Researcher: The target is an Hpt domain-containing protein from Eubacteriales: MCFSQLLVLIGVDAPDAVARFGGQEALLRRFLLKFPQDPTFGALDAAHNAGDIEALTRQVHTLKGVTANLGLAPLSRLAADYLAALRAGTPLSALDAQYQALCAEYRRVTEAIVQFSAGNPA

The starting antibody Fv, numbered sequentially along each chain, is: VH: EVQLVQSGAEVKKPGASVKVSCKASGYTFTSYSMHWVRQAPGQGLEWIGYIDPKDGTTTYRRKFQGRVTMTADTSTSTVYMELSSLRSEDTAVYYCARFNYETFAFDYWGQGTLVTVSS VL: DVQVTQSPSSLSASVGDRVTITCRSSQSSSEFFAIGGLSWYLHKPGKAPQLLIYEASNRASGVPDRFSGSGSGTDFTLTISSLQPEDFATYYCQQLDLPRVTFGQGTKVEIK

This is the structural model for those sequences.
């Protein structure tokens, strides 16, 4: 699998994302390959399981920002929608399906990147 | 060995332009962006902008937009920075620096070019 | 625009002293990009800047182990564990502000 195929698989709008990196695809690639190592989602999941709404909201906001900058459009949209629901005061019990969709997309993206890295060692 | 060798010192009058060169050797020229950084007397380092020599893409710090132009000549592995409408506050040492995408840092720097703007 | 603030602006120290310089980045929305794009440089008059630390904590090739970097959130430190005569210089932090770059104001370390 080449990098352009990875971008399609994980839902990156490549022209838009590359433009955000000043036209430097190598820079986008470097940060994208580091994304699975970002601790945000682990902290997000821990806050969710603890019922800590303030911490959860902060971590979801951070995830939305990181994923938007990397061009991970489906994941960023799921984070944005979940964030909006949290800020509206929607109880977690009413958001289980949204949370599971966010987790599933995160896993899909990060597993694809990890597999790409394993097949394309530096 | 990676080397960045800049053109010599320049003395200019206000309102003129200056064009500083930076010749790269020892690496694949088109694989790294080249940035320009200056230091005025008694001041800190100030980032100006970069050029990607692969396709000529540039981004400039907003205060220099409209006065700075960066170009690259892949046949000579040389980047150029031209600064127009010079003022006395543009007096500085100008450095080129190679950006390393693996470290997100400037790993090699040119020796610097003093540009003096005086009447 | 990302702002990068160093402190102190200057300090006086003796050979053998432990020196700590701090850098605060206004880029608070994502630690991921702040840590990945934070580096430290040493600059002496008449010489080109020299990379010391990249990605907040990794020493560049050939940099002595007395130099260390650390950081949490948007706050970062450079530590020189035992100052040597060649370490009297101005130190800069640098933040990648995609697609741009911002330097801190610098910290001048002077011999006491």
């Amino acid at each position: 699998m080449c990098f352009s195929q990875l971008l399609v698989l994980i839902g990156v709008d490549a022209p838009d994302a590359v433009a955000r990196f000043g036209g430097q695809e190598a820079l986008l690639r470097r940060f994208l390959l580091k994304f699975p190592q970002d601790p945000t989602f682990g902290a997000l999941d821990a806050a969710h399981n603890a019922g800590d709404i303030e911490a959860l909201t902060r971590q979801v906001h951070t995830l939305k920002g990181v994923t938007a900058n990397l061009g991970l459009a489906p994941l960023s949209r799921l984070a944005a929608d979940y964030l909006a629901a949290l800020r509206a005061g929607t109880p977690l019990s009413a958001l289980d399906a949204q949370y599971q969709a966010l987790c599933a997309e995160y896993r899909r993206v990060t597993e694809a990147i990890v597999q790409f890295s394993a097949g394309n060692p530096a | 060995e990676v080397q960045l060798v800049q053109s010599g010192a320049e003395v200019k009058k206000p309102g003129a332009s200056v064009k500083v060169s930076c010749k790269a050797s020892g690496y694949t020229f088109t694989s790294y962006s080249m940035h320009w950084v200056r230091q005025a007397p008694g001041q800190g380092l100030e980032w100006i902008g970069y050029i990607d020599p692969k396709d000529g893409t540039t981004t400039y710090r907003r205060k220099f937009q409209g006065r700075v132009t960066m170009t690259a000549d892949t046949s000579t592995s040389t980047v150029y920075m031209e600064l127009s409408s010079l003022r006395s506050e543009d007096t500085a040492v100008y450095y080129c620096a190679r950006f390393n995408y693996e470290t997100f840092a400037f790993d090699y720097w040119g020796q610097g070019t003093l540009v003096t703007v005086s009447s | 625009d990302v702002q990068v603030t160093q402190s102190p602006s200057s300090l006086s120290a003796s050979v053998g002293d432990r020196v700590t310089i701090t850098c605060r980045s206004s880029q608070s929305s994502s630690e991921f990009f702040a840590i990945g794009g934070l580096s430290w440089y040493l600059h002496k008059p008449g010489k080109a800047p020299q990379l010391l630390i990249y990605e907040a904590s990794n020493r560049a090739s050939g940099v002595p182990d007395r130099f260390s970097g650390s950081g949490s959130g948007t706050d970062f430190t450079l530590t020189i564990s035992s100052l040597q005569p060649e370490d009297f210089a101005t130190y800069y932090c640098q933040q990648l502000d995609l697609p741009r770059v911002t330097f801190g104001q610098g910290t001048k370390v002077e011999i006491k």

Modeller: All structures and binding effects here are computed predictions, not measurements.

Researcher: Does heavy-chain S33W make the antibody a weaker binder?

Modeller: Yes, it is predicted to be far weaker. Ser33 in CDR-H1 hydrogen-bonds to target Gln24. Tryptophan may be too bulky here, but the variant has no reliable pose to show this. The starting design stays as the template.

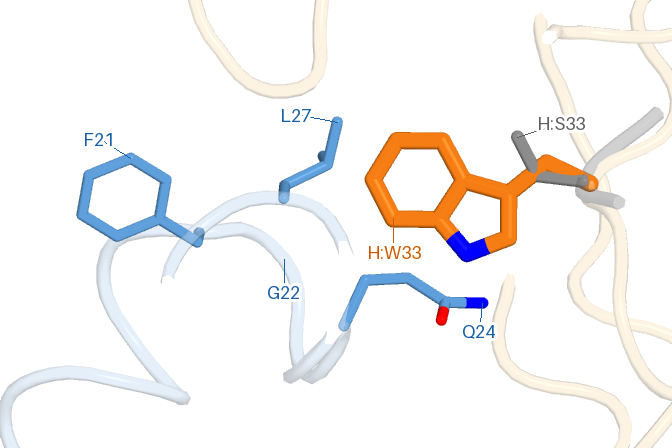
Heavy-chain S33W near target Gln24 and Leu27, with the old side chain gray, the new one orange and target residues blue. Each close-up shows one of several predicted models, with close polar atoms joined by dashes; the text goes by what most predictions agree on, which may be fewer bonds.

Researcher: Does heavy-chain S33N hurt binding?

Modeller: Yes, predicted binding suffers badly, so serine stays. Again there is no trustworthy pose. Asparagine can form hydrogen bonds, which suggests that polarity is not enough and that serine's small size matters beside target Gln24.

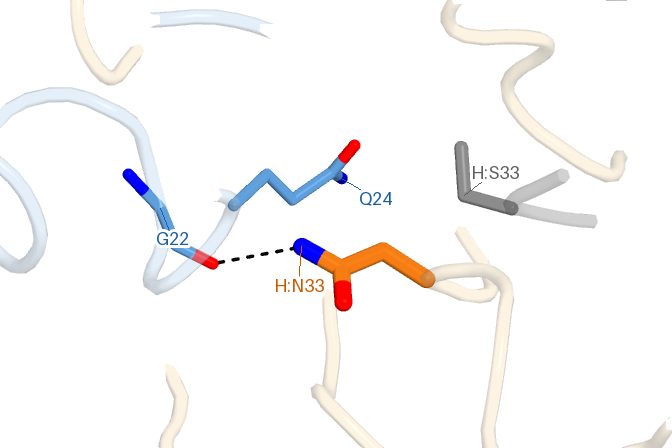
Heavy-chain S33N with target Gly22 and Gln24.

Researcher: What's the effect of light-chain G36Y on binding?

Modeller: Positive, as modelled. Gly36 in CDR-L1 only grazes target Phe31, whereas tyrosine lies against target Lys34 and hydrogen-bonds to Gln37. A side chain probably fills space that glycine leaves empty. This variant becomes the template.

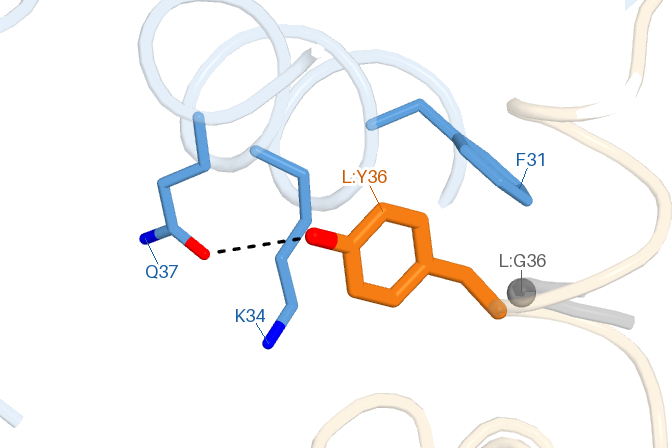
Light-chain G36Y with target Phe31, Lys34 and Gln37.

Researcher: Does heavy-chain Y50F weaken binding?

Modeller: No, computed binding is about the same. Tyr50 in CDR-H2 hydrogen-bonds to the target's Gly22 backbone and to Gln24, against which it also rests. Phenylalanine loses both bonds but contacts both residues, so the hydroxyl seems dispensable. The template keeps tyrosine.

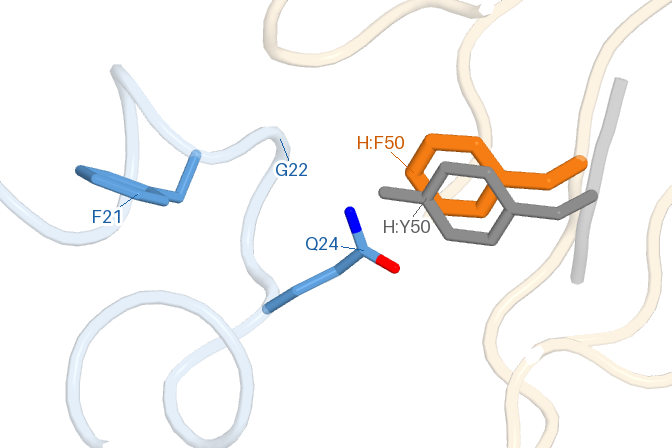
Heavy-chain Y50F with target Phe21, Gly22 and Gln24.

Researcher: Does light-chain F32N hurt?

Modeller: Yes, it sharply reduces predicted binding. Phe32 in CDR-L1 nestles among target Phe31, Lys34, Phe35, Asp38, Val66 and Leu70. Asparagine hydrogen-bonds to target Asp38 and Thr40 but abandons the hydrophobic residues. Elsewhere, light-chain Leu98 loses target Phe31, while heavy-chain Phe104 gains target Lys34. The new bonds apparently cannot replace a buried ring, so Phe32 stays.

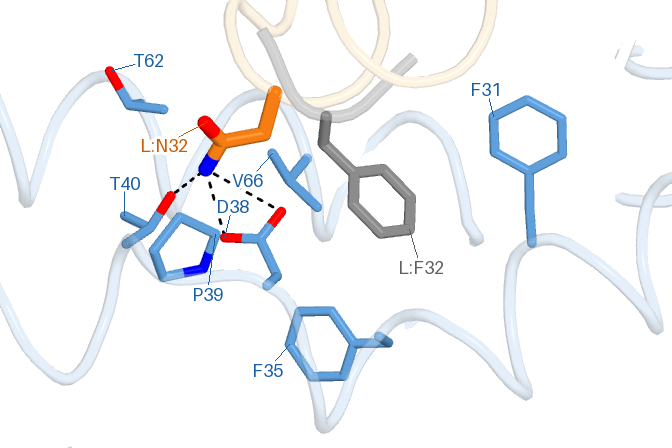
Light-chain F32N with target Phe31, Phe35, Asp38, Thr40 and Val66.

Researcher: What is the effect of light-chain Y36L?

Modeller: Positive, by prediction. Leucine gives up the hydrogen bond to target Gln37, keeps the Lys34 contact and adds one with Phe31. Covering that hydrophobic ring seems to be worth more than the polar bond. Leu36 joins the template.

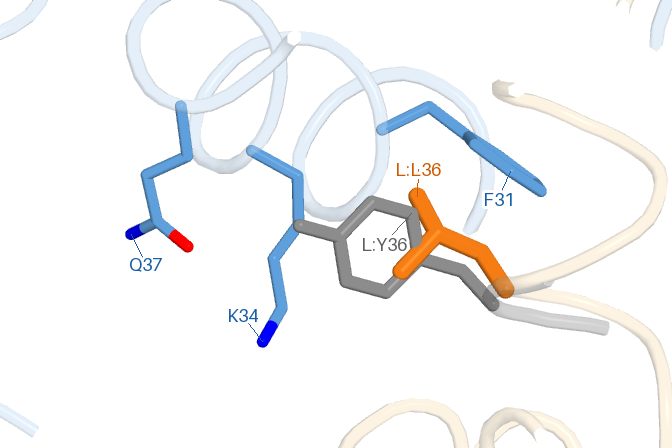
Light-chain Y36L with target Phe31, Lys34 and Gln37.

Researcher: Is the antibody a weaker binder with heavy-chain Y50K?

Modeller: Yes, it is expected to be weaker. Lysine still bonds to the target's Gly22 backbone but loses both the bond and the packing with Gln24. Since phenylalanine manages without hydrogen bonds, lost packing or added charge is the likelier cause. Tyr50 stays.

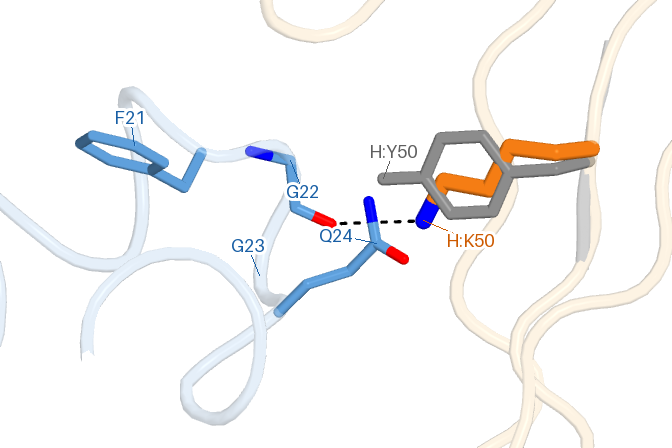
Heavy-chain Y50K with target Gly22, Gly23 and Gln24.

Researcher: Does heavy-chain F104H harm binding?

Modeller: Yes, the computed loss is large. Histidine touches the same target residues as Phe104 in CDR-H3: Leu27, Arg30 and Phe31. However, heavy-chain Ser33 and Tyr101 both lose their hydrogen bonds to target Gln24. A more polar ring may suit this patch poorly and unsettle its neighbours. The template keeps phenylalanine.

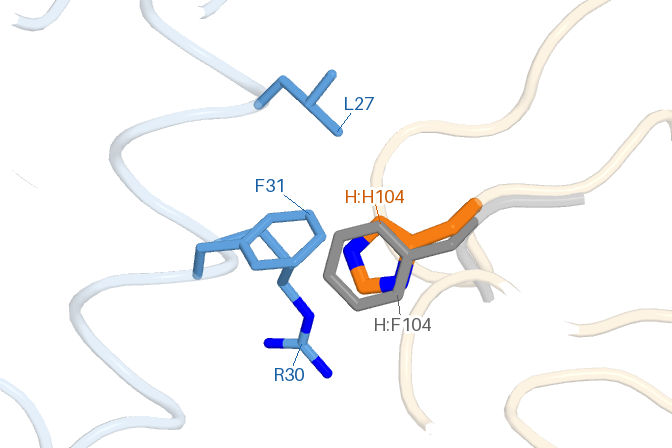
Heavy-chain F104H with target Leu27, Arg30 and Phe31.

Researcher: What verdict describes the effect of light-chain L36F?

Modeller: Negative, in the prediction. Phenylalanine keeps target Lys34 but loses Phe31, although heavy-chain Phe104 also picks up Lys34. Neither aromatic residue at this position settles against target Phe31, so leucine's branched shape probably fits better, and it stays.

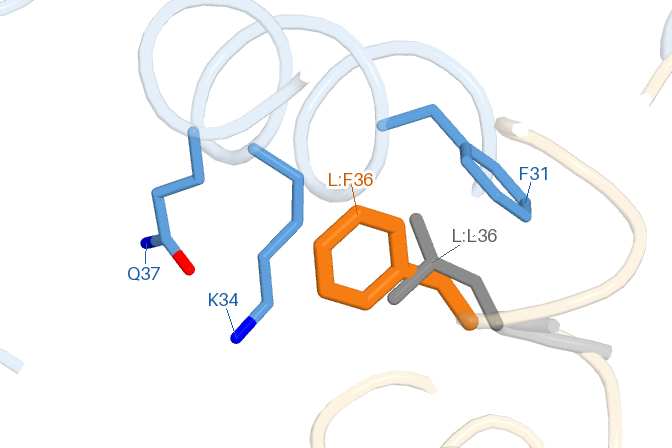
Light-chain L36F with target Phe31, Lys34 and Gln37.

Researcher: Does heavy-chain Y50H make binding weaker?

Modeller: No, modelled binding is essentially unchanged. Histidine rests against target Gln24 without tyrosine's hydrogen bonds, and heavy-chain Ser33 loses its bond to Gln24 too. A ring against that glutamine appears to be what this position needs. The template retains Tyr50.

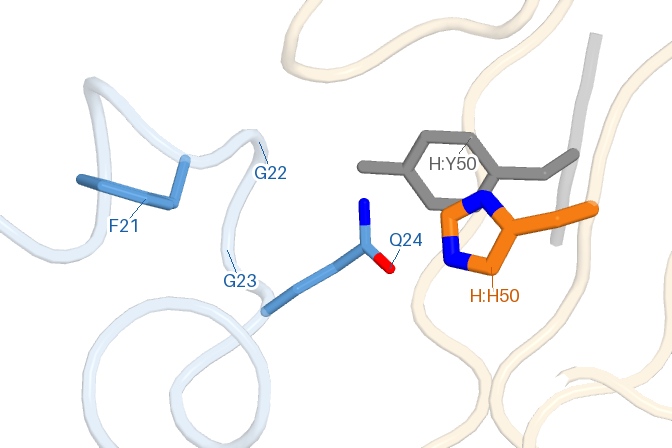
Heavy-chain Y50H with target Gly22, Gly23 and Gln24.

Researcher: Does the light-chain mutation L98F hurt binding?

Modeller: No, predicted binding hardly moves. Leu98 in CDR-L3 contacts target Phe21, Leu27 and Phe31. Phenylalanine keeps both aromatic partners and swaps Leu27 for target Asn69, apparently an even trade. Leucine remains.

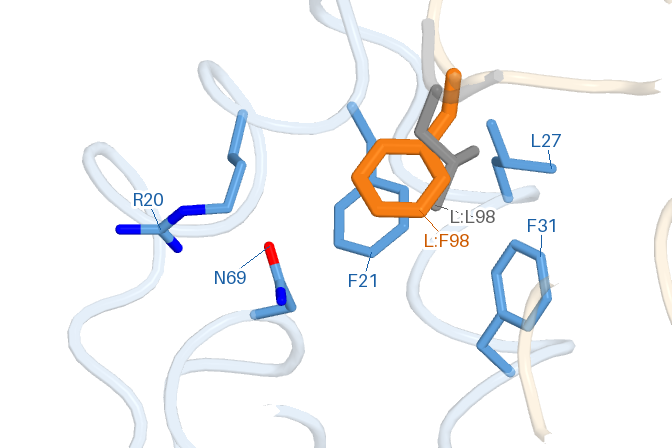
Light-chain L98F with target Phe21, Leu27, Phe31 and Asn69.

Researcher: And the effect of light-chain P99A?

Modeller: Positive, as computed. Pro99 in CDR-L3 sits against target Gly22, while alanine meets target Phe21, as light-chain Phe33 now does too. Light-chain Leu98 leaves target Leu27 and Phe31 and lies against Arg20, Phe21 and Asn69. Removing proline's constraint may let the loop resettle. Ala99 enters the template.

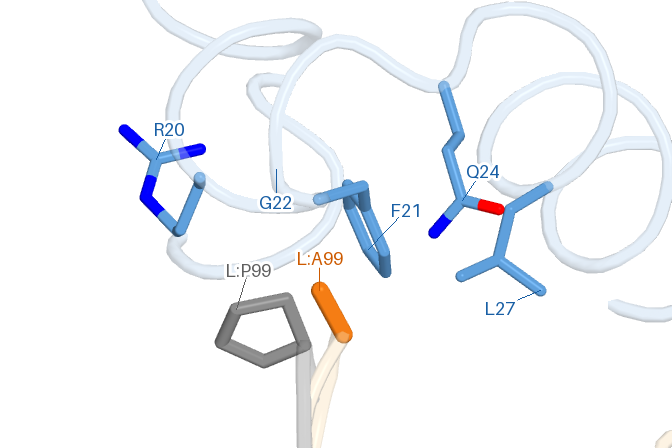
Light-chain P99A with target Arg20, Phe21, Gly22 and Leu27.

Researcher: Does heavy-chain F99V give a weaker binder?

Modeller: Yes, the prediction is weaker binding. Phe99 in CDR-H3 leans on target Leu27, whereas valine makes no consistent contact with the target. It is hydrophobic but probably too short, so phenylalanine stays.

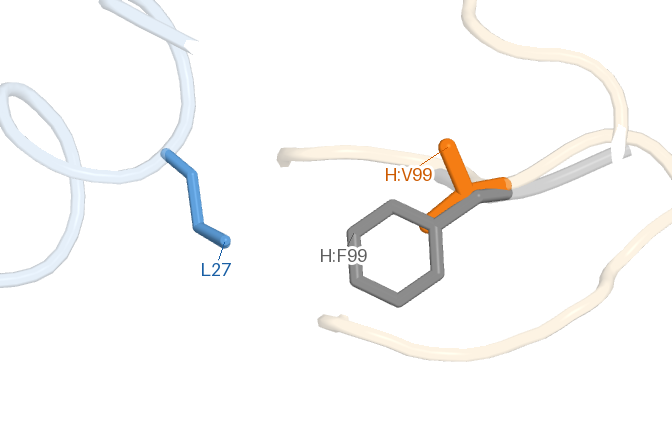
Heavy-chain F99V with target Leu27.

Researcher: Does binding suffer with light-chain L98G?

Modeller: No, it is expected to stay about level. Leucine's packing with target Arg20, Phe21 and Asn69 gives way to glancing contacts with Arg20, Phe21 and Leu27. The contacts don't explain why this costs so little. The template keeps Leu98.

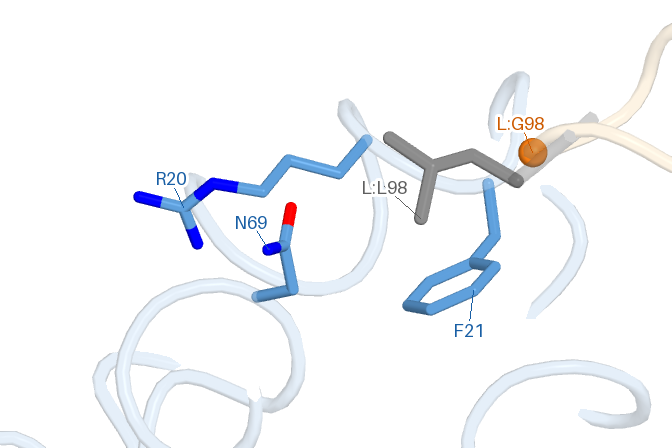
Light-chain L98G with target Arg20, Phe21 and Asn69.

Researcher: What's the effect of light-chain A99Y?

Modeller: Neutral, by prediction. Tyrosine keeps target Phe21 and adds Arg20 and Gly22 without clear benefit. Reaching Phe21, or simply replacing proline, may matter more than size. Alanine stays.

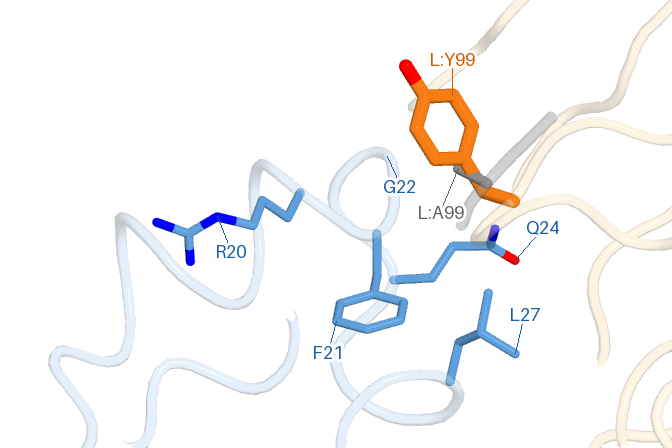
Light-chain A99Y with target Arg20, Phe21 and Gly22.

Researcher: Which variant is best overall?

Modeller: The one carrying light-chain G36L/P99A. Its interface is confidently modelled, and it is predicted to bind far better than the start: VH: EVQLVQSGAEVKKPGASVKVSCKASGYTFTSYSMHWVRQAPGQGLEWIGYIDPKDGTTTYRRKFQGRVTMTADTSTSTVYMELSSLRSEDTAVYYCARFNYETFAFDYWGQGTLVTVSS VL: DVQVTQSPSSLSASVGDRVTITCRSSQSSSEFFAILGLSWYLHKPGKAPQLLIYEASNRASGVPDRFSGSGSGTDFTLTISSLQPEDFATYYCQQLDLARVTFGQGTKVEIK

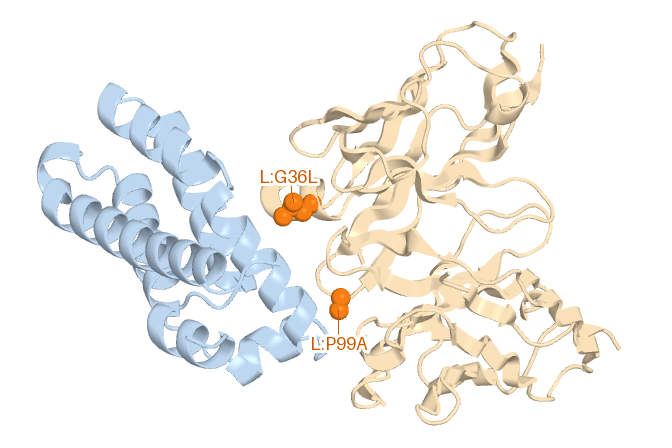
The final complex, with the target pale blue, the antibody pale orange and the light-chain G36L/P99A side chains as orange spheres.

Researcher: What does this target want from a binder?

Modeller: The predictions favor hydrophobic cover of the target's helical face around Leu27, Phe31 and Val66. That means phenylalanine at light-chain 32 and heavy-chain 99 and 104, and leucine at light-chain 36. Beside target Gln24, they favor a small serine at heavy-chain 33 and a ring at heavy-chain 50. Light-chain 99 accepts alanine or tyrosine against target Phe21, and light-chain 98 tolerates very different sizes.

Light-chain Phe33 and Leu96 and heavy-chain Tyr101 add packing, while salt bridges link heavy-chain Glu102 to target Arg30 and light-chain Glu55 to target Lys34, though no variant tests these residues.

In the heavy chain, the predictions argue against larger residues at 33, lysine at 50, a short side chain at 99 and a polar ring at 104. In the light chain, they disfavor a small polar residue at 32, glycine or an aromatic in place of Leu36, and proline at 99.